User: The target is a type II toxin-antitoxin system PemK/MazF family toxin from Actinomycetota.

Target sequence: MNRGDVYSIILPQNAGHEISGKRFAVILQSDAFLPRSVVIIAPTSQSARPIVLRPQIEIGGDITRVVLDQVRAVSIDRLKDHIGTIEVHEQWAIDDAIRALFGLN

Starting minibinder sequence: MNKKHARRLVDLILLFIEYSAIKILKKEGEITAEQAEKIKNEIKKEIKELSKEVEKDEEKEAQ

A model of the two together, with the target as the first chain:
């Protein structure tokens, strides 16, 4: 399990309108902090509105968006199948968006 | 800001997010109390060590 790996995941339903159910998830934390029982992920959505906090990526030839406004800590047990790994330029776009979300530009 | 400095800031953000979530994950039964305590201690150490590296990054950029 490495940074930028994409897994299938089943997300629990929360009180709000957060993404739930069967999704893909991108691993966000650096390899130096893996493995452990909790991982930090962002879910993906093909229908997400294209804003700065939702960088575009490609999974298995399909275009989708990483929904960084819904970054979550999850149990590693919720990660199911390894689907692939995002490109380096996609990882940089995600990092830029995370810094922008927290005002660290 | 060079890419290493930028990445260390992202790592700090993610460590703080993870740390703040541990109590909730334990309460929801997603992790055990033993897992929660172990991870909290790991994250505290990682934040402390990474903060020192970020301080060095910022000192270099202030030159």
């Amino acid at each position: 399990m490495n940074r930028g790996d994409v897994y299938s995941i089943i997300l629990p339903q929360n009180a709000g309108h957060e993404i739930s159910g069967k999704r893909f998830a991108v691993i966000l934390q650096s390899d130096a902090f893996l493995p452990r029982s909790v991982v930090i992920i962002a879910p993906t959505s093909q229908s997400a509105r294209p804003i700065v906090l939702r960088p575009q990526i490609e999974i298995g030839g399909d275009i989708t968006r990483v929904v960084l406004d819904q970054v979550r800590a999850v149990s590693i047990d919720r990660l199911k199948d390894h689907i692939g790994t995002i490109e380096v330029h996609e990882q940089w776009a995600i990092d830029d968006a995370i810094r922008a979300l927290f005002g660290l530009n | 800001m060079n890419k290493k400095h930028a990445r260390r800031l992202v790592d700090l953000i993610l460590l703080f997010i993870e740390y703040s979530a541990i109590k909730i994950l334990k309460k929801e039964g997603e992790i055990t109390a033993e897992q929660a305590e172990k991870i909290k201690n790991e994250i505290k150490k990682e934040i402390k060590e990474l903060s020192k590296e970020v301080e060095k990054d910022e000192e270099k950029e202030a030159q």

Advisor: All structures and effects on binding here are computed predictions, presumably reasonable but not measured.

User: What happens with L14→M and E42→L, in the binder's first and second helices, plus E30→R in the loop between them?

Advisor: Predicted binding is greatly reduced, and the variant has no reliable placement on the target. In the starting design, L14 rests against target L28, while E30 and E42 form salt bridges with target R78 and R36. Taking acids away from those arginines, and putting a positive charge near one, is a plausible cause, though the mutations cannot be judged separately.

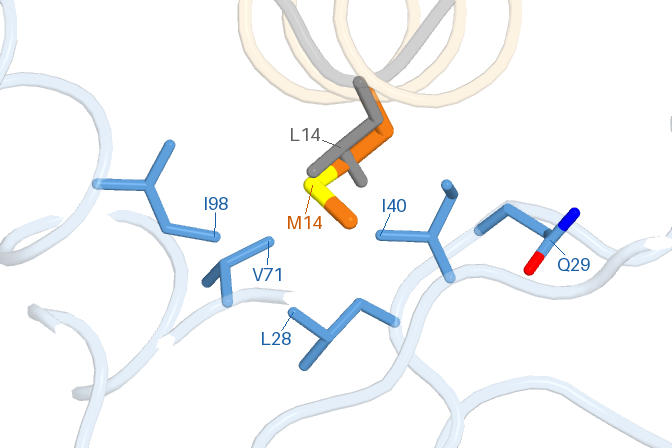
L14→M near target L28, I40 and V71, overlaid on the earlier pose, with the old side chain gray, the new one orange and target residues blue. The close-ups each come from a single predicted structure, whose polar contacts are dashed; the text counts only contacts that most of the models share.

User: How about R7→F and L15→V in the first helix, together with E30→M?

Advisor: Predicted binding is sharply reduced, again without a dependable pose. Binder R7 originally pairs with target D95 and hydrogen bonds to S30 and the backbone of L28, none of which a phenylalanine side chain can do. L15 touches target F33, which valine might not reach, and methionine has no charge to offer target R78. Any of these could contribute.

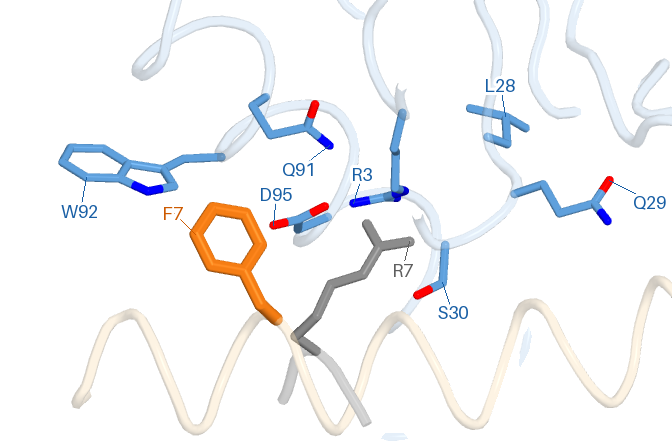
R7→F near target R3, L28, S30 and D95.

User: What does L25→I do in the first helix?

Advisor: It leaves predicted binding essentially unchanged. Isoleucine sits against target V38 and A73 just as leucine does, although binder Q35 stops packing against target S37. This small hydrophobic patch seems to accept either shape. The starting design remains the running best.

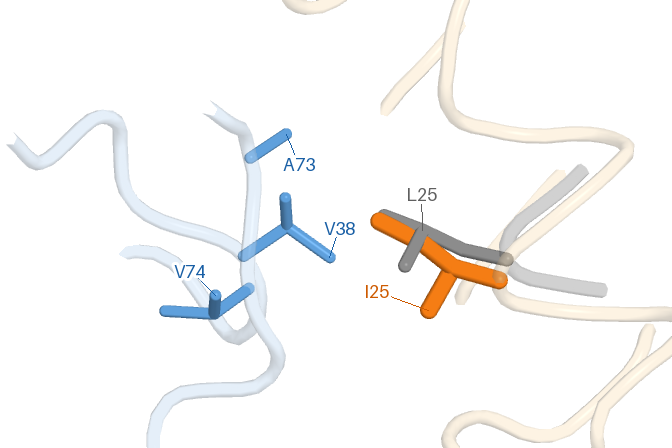
L25→I beside target V38 and A73.

User: And N2→S, at the binder's N-terminus?

Advisor: Predicted binding is improved. Neither residue makes lasting contact with the target, so the contacts do not explain the gain. Serine often caps the start of a helix well, but so does asparagine. This variant becomes the running best.

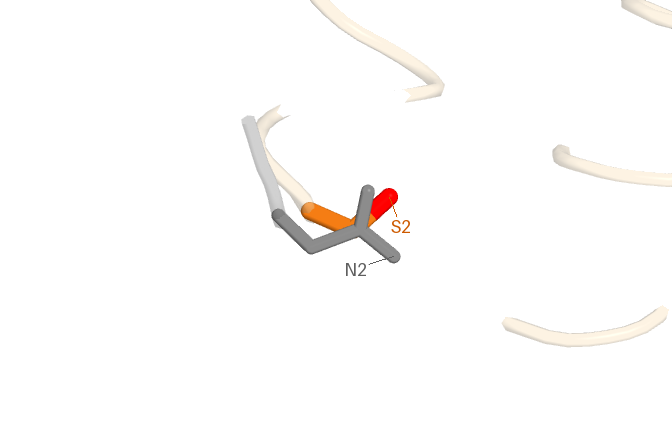
N2→S, with no target residue near enough to show.

User: What about K3→R, at the start of the first helix?

Advisor: Predicted binding stays about the same. Lysine only grazes target W92, whereas arginine lies against it and forms a salt bridge with target D96. An exposed ion pair may gain little over contact with water, which could be why the added interactions bring no benefit. K3 stays.

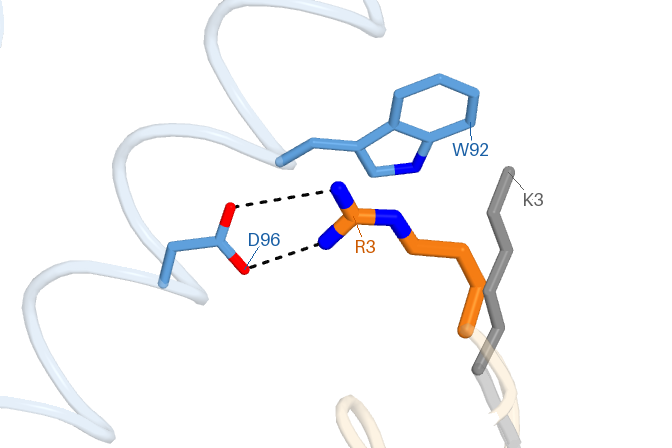
K3→R beside target W92 and D96.

User: How does I43→V fare in the second helix?

Advisor: This mutation improves predicted binding. Both side chains just brush target R36, and binder I22 loses its contact with target V38, so the contacts offer no clear reason. The smaller residue may let the helices settle differently. The running best now carries N2→S and I43→V.

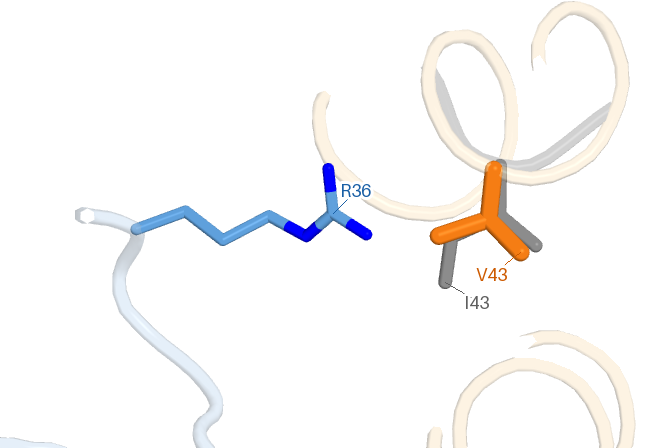
I43→V near target R36.

User: What if the first helix takes K3→F, I13→W and L14→D?

Advisor: Predicted binding is severely reduced, with no trustworthy bound arrangement. In the running best, K3 skims target W92, I13 nestles against target I98, F102 and L104, and L14 meets target L28. Tryptophan may crowd that hydrophobic surface, and aspartate would bring a charge to it, but no one mutation can be singled out.

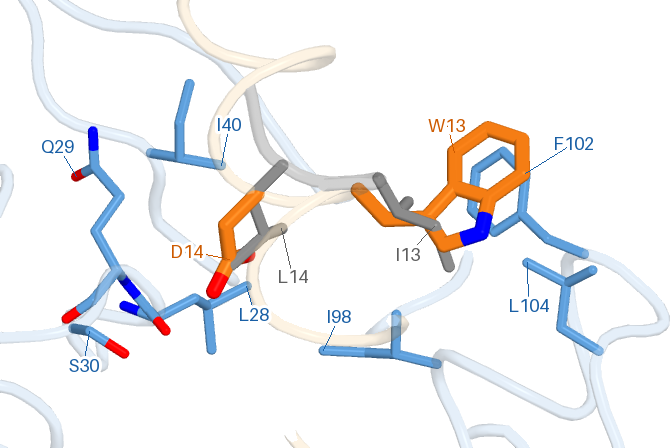
I13→W and L14→D near target L28, I98, F102 and L104, overlaid on the earlier pose.

User: What is the effect of Q35→R, early in the second helix?

Advisor: A large reduction in predicted binding. Glutamine touches target S37 and hydrogen bonds to it. Arginine keeps the touch and trades the hydrogen bond for a salt bridge with target D77, while binder E18 gains packing against target R36. These changes do not obviously explain so large a drop, though extra positive charge may be unwelcome on a surface bearing R36 and R78.

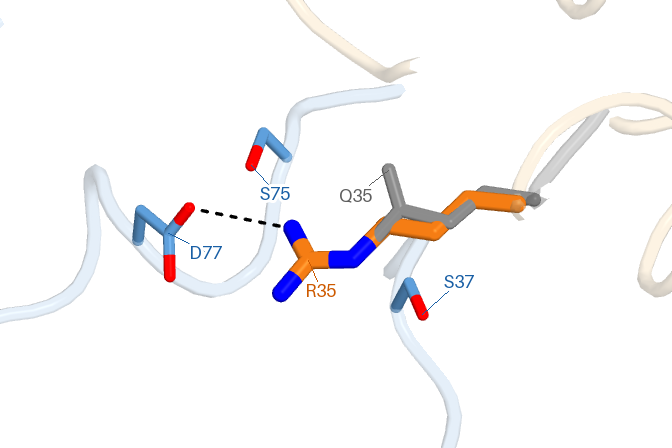
Q35→R among target S37, S75 and D77.

User: And E30→M by itself?

Advisor: Predicted binding is strongly reduced. In the running best, E30 has a salt bridge with target R78 and a backbone hydrogen bond to target S75. Methionine makes only glancing contact with either, and binder Q35 loses its hydrogen bond to target S37. The acid seems to anchor the loop, and its removal may also account for part of the loss in both earlier variants that replaced it.

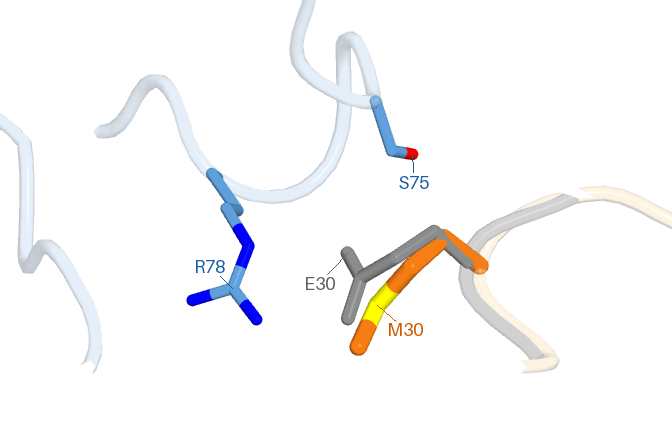
E30→M near target S75 and R78.

User: What comes of A21→L in the first helix?

Advisor: Here predicted binding is much reduced. Alanine hardly reaches target A73, while leucine presses against it, and binder E18 gains packing on target R36. However, the hydrogen bonds from binder E30 to target S75 and from binder Q35 to target S37 disappear. The added bulk probably nudges the loop region out of position.

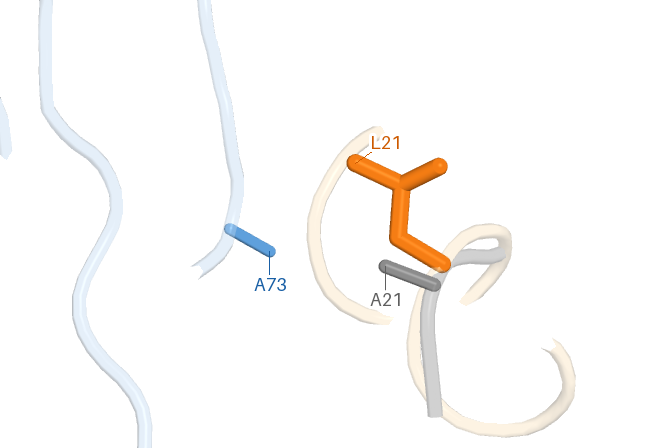
A21→L facing target A73.

User: How about I39→L in the second helix?

Advisor: Predicted binding is effectively unchanged, so the running best keeps isoleucine. Leucine still lies against target R36 and V38, but gives up isoleucine's contact with S37. Binder Q35 also loses its hydrogen bond to that serine, which suggests the bond is dispensable and is not the main reason for the earlier drops.

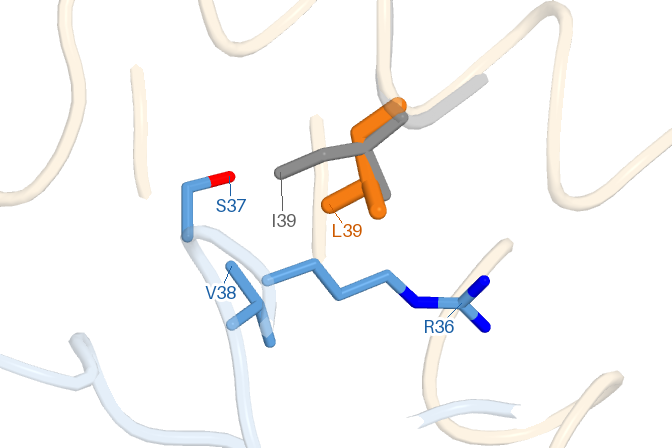
I39→L alongside target R36, S37 and V38.

User: What does L25→Q do?

Advisor: It reduces predicted binding greatly, and no convincing pose remains. Leucine covers target V38 and A73, which cannot satisfy a polar amide with their side chains. Since isoleucine is tolerated here, the position appears to need hydrophobic character.

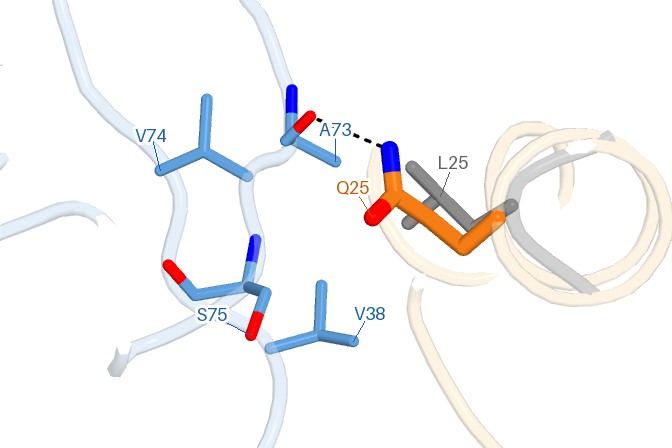
L25→Q near target V38, A73 and S75.

User: And D11→Y in the first helix?

Advisor: Predicted binding is heavily reduced, and the binder's placement becomes uncertain. Aspartate hydrogen bonds to target S30 while resting against target F33. Tyrosine could in principle stack with that ring, but it is uncharged and probably too large to keep the close polar fit.

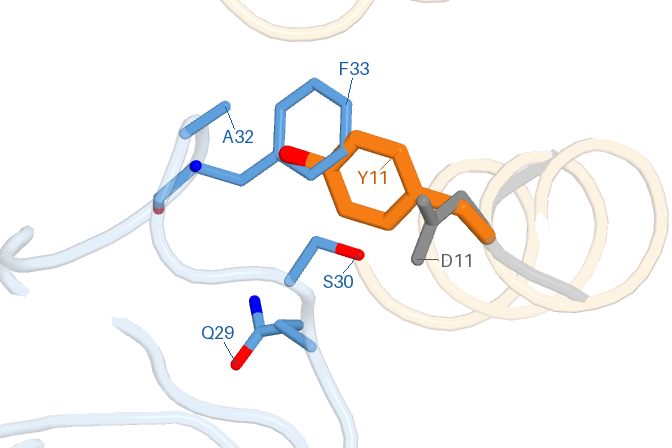
D11→Y near target S30 and F33, overlaid on the earlier pose.

User: What about R7→I, one helical turn earlier?

Advisor: The result is greatly reduced predicted binding. In the running best, R7 lies against target R3 despite their like charges, whereas isoleucine holds no consistent contact. Easing that repulsion evidently does not compensate. Arginine's length and polar tip probably matter, since in the starting design it also reaches target L28, S30 and D95.

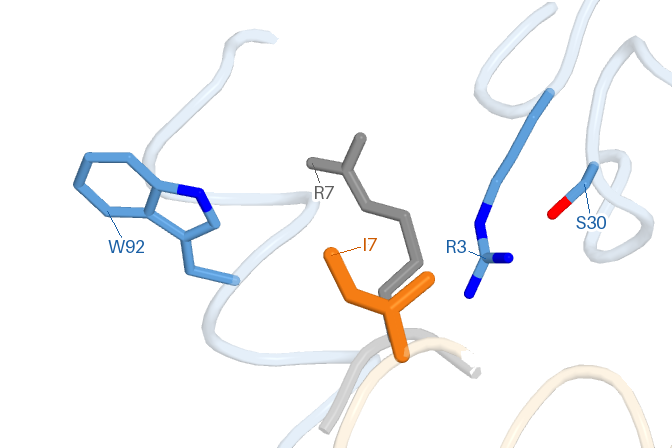
R7→I near target R3, S30 and W92.

User: How does E46→K fare in the second helix?

Advisor: Predicted binding is reduced by a wide margin. Lysine keeps glutamate's contact with target F33 but loses the salt bridge to target R36. Binder E18 gains packing on that arginine, and binder Q35 loses its hydrogen bond to target S37. Binder E18, E42 and E46 form an acidic cluster around R36, which a reversed charge likely disrupts.

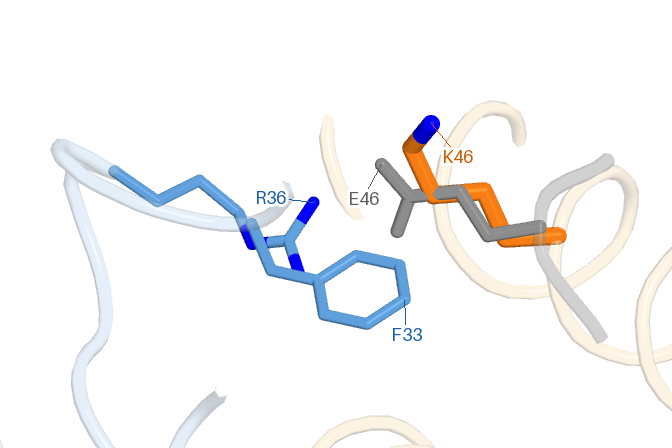
E46→K beside target F33 and R36.

User: What happens with L25→Y?

Advisor: Predicted binding is drastically reduced, with no well-defined pose to take the place of leucine's fit against target V38 and A73. Tyrosine is bulkier and ends in a polar hydroxyl. Taken with the isoleucine and glutamine variants, this suggests the site wants a medium-sized aliphatic side chain.

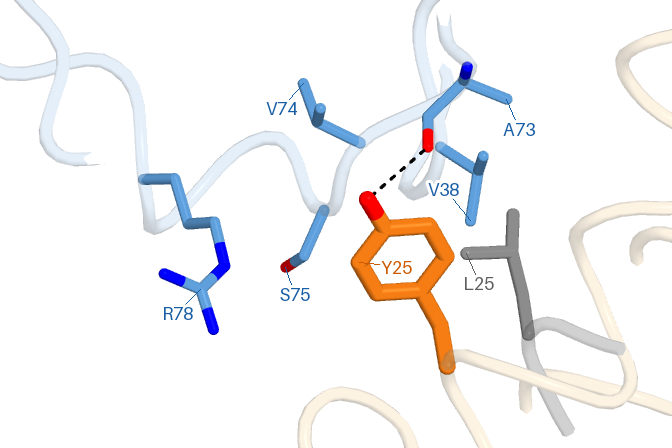
L25→Y near target V38, A73, S75 and R78.

User: And D11→N?

Advisor: This too strongly reduces predicted binding. Asparagine hydrogen bonds to target R3 in place of aspartate's contacts with S30 and F33. The helix seems to shift: binder L9 now meets target L104, while binder V10 leaves target D95 and binder I13 leaves target I98. Since asparagine is nearly the same size as aspartate, the carboxylate itself appears important, which also fits the tyrosine result.

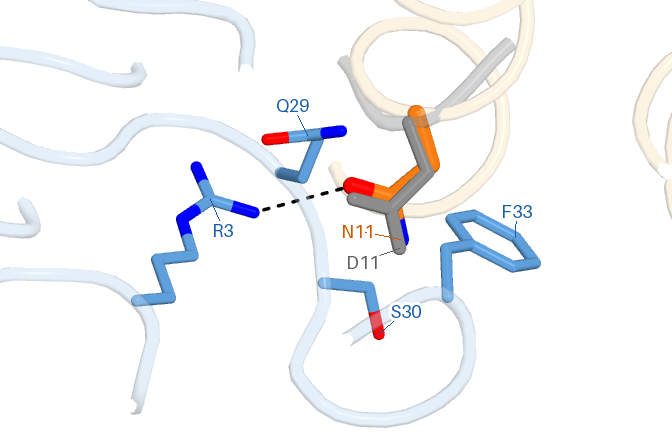
D11→N among target R3, S30 and F33.

User: What about A6→G in the first helix, with I39→T and E58→A in the second?

Advisor: Together they improve predicted binding, and this variant becomes the running best. Where alanine leans on target R99, glycine forms a backbone hydrogen bond with it, perhaps by allowing a closer approach. Threonine keeps contact with target R36 and V38 but not S37, and binder Q35 loses its hydrogen bond to that serine. Position 58 has no persistent target contact before or after. The gain cannot be assigned to any one mutation.

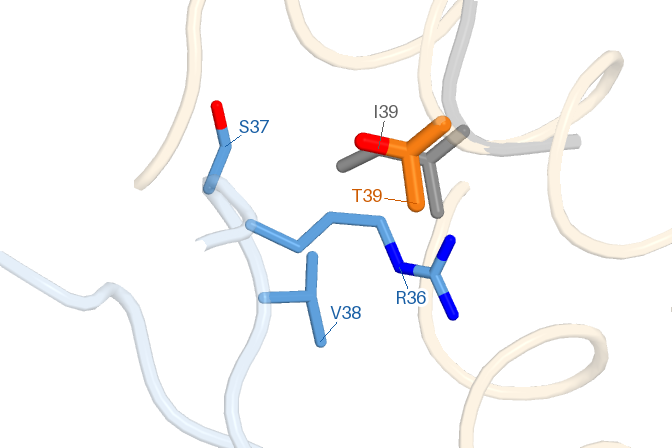
I39→T alongside target R36, S37 and V38.

User: Which design is best overall, and what does this target want from a binder?

Advisor: The best design carries N2→S, A6→G, I39→T, I43→V and E58→A. Its predicted binding is greatly improved over the start, and its interface is modelled with confidence.

Final sequence: MSKKHGRRLVDLILLFIEYSAIKILKKEGEITAEQAEKTKNEVKKEIKELSKEVEKDAEKEAQ

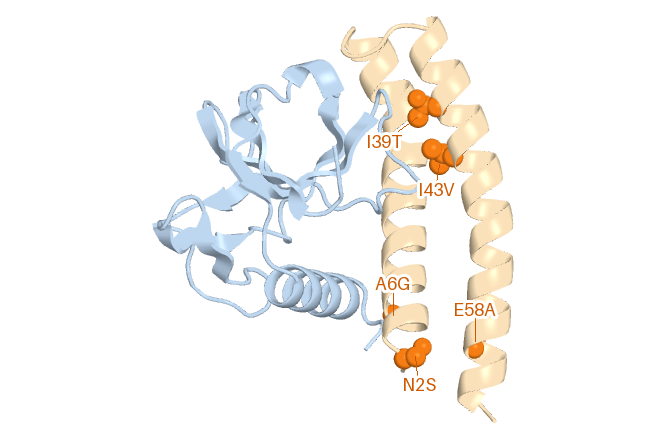
The final complex, with the target pale blue, the binder pale orange and side chains that differ from the start as orange spheres.

The predictions favor a first helix that lays hydrophobic side chains along the target. Binder V10 and I13 cover the surface formed by target I98, R99, F102 and L104, while L14 meets target L28 and L15 meets target F33. These roles rest mainly on the modelled structure, as none of these positions is changed alone. Further along, binder position 25 favors leucine or isoleucine against target V38 and A73, and position 21 does better with alanine than leucine.

They also favor specific charges. Binder R7 reaches target D95, S30 and the L28 backbone, and D11 meets target S30. Binder E30 pairs with target R78, while E18, E42 and E46 surround target R36. Single mutations support keeping R7, D11, E30 and E46. Positions 3 and 39 are more forgiving, and the predicted gains come with smaller side chains at or beyond the edge of the interface.

The changes to avoid, according to the predictions, are removing those charges, adding positive charge at 35 or 46, adding bulk at 21, and placing a polar or aromatic residue at 25. A new salt bridge or closer packing does not by itself mean better predicted binding.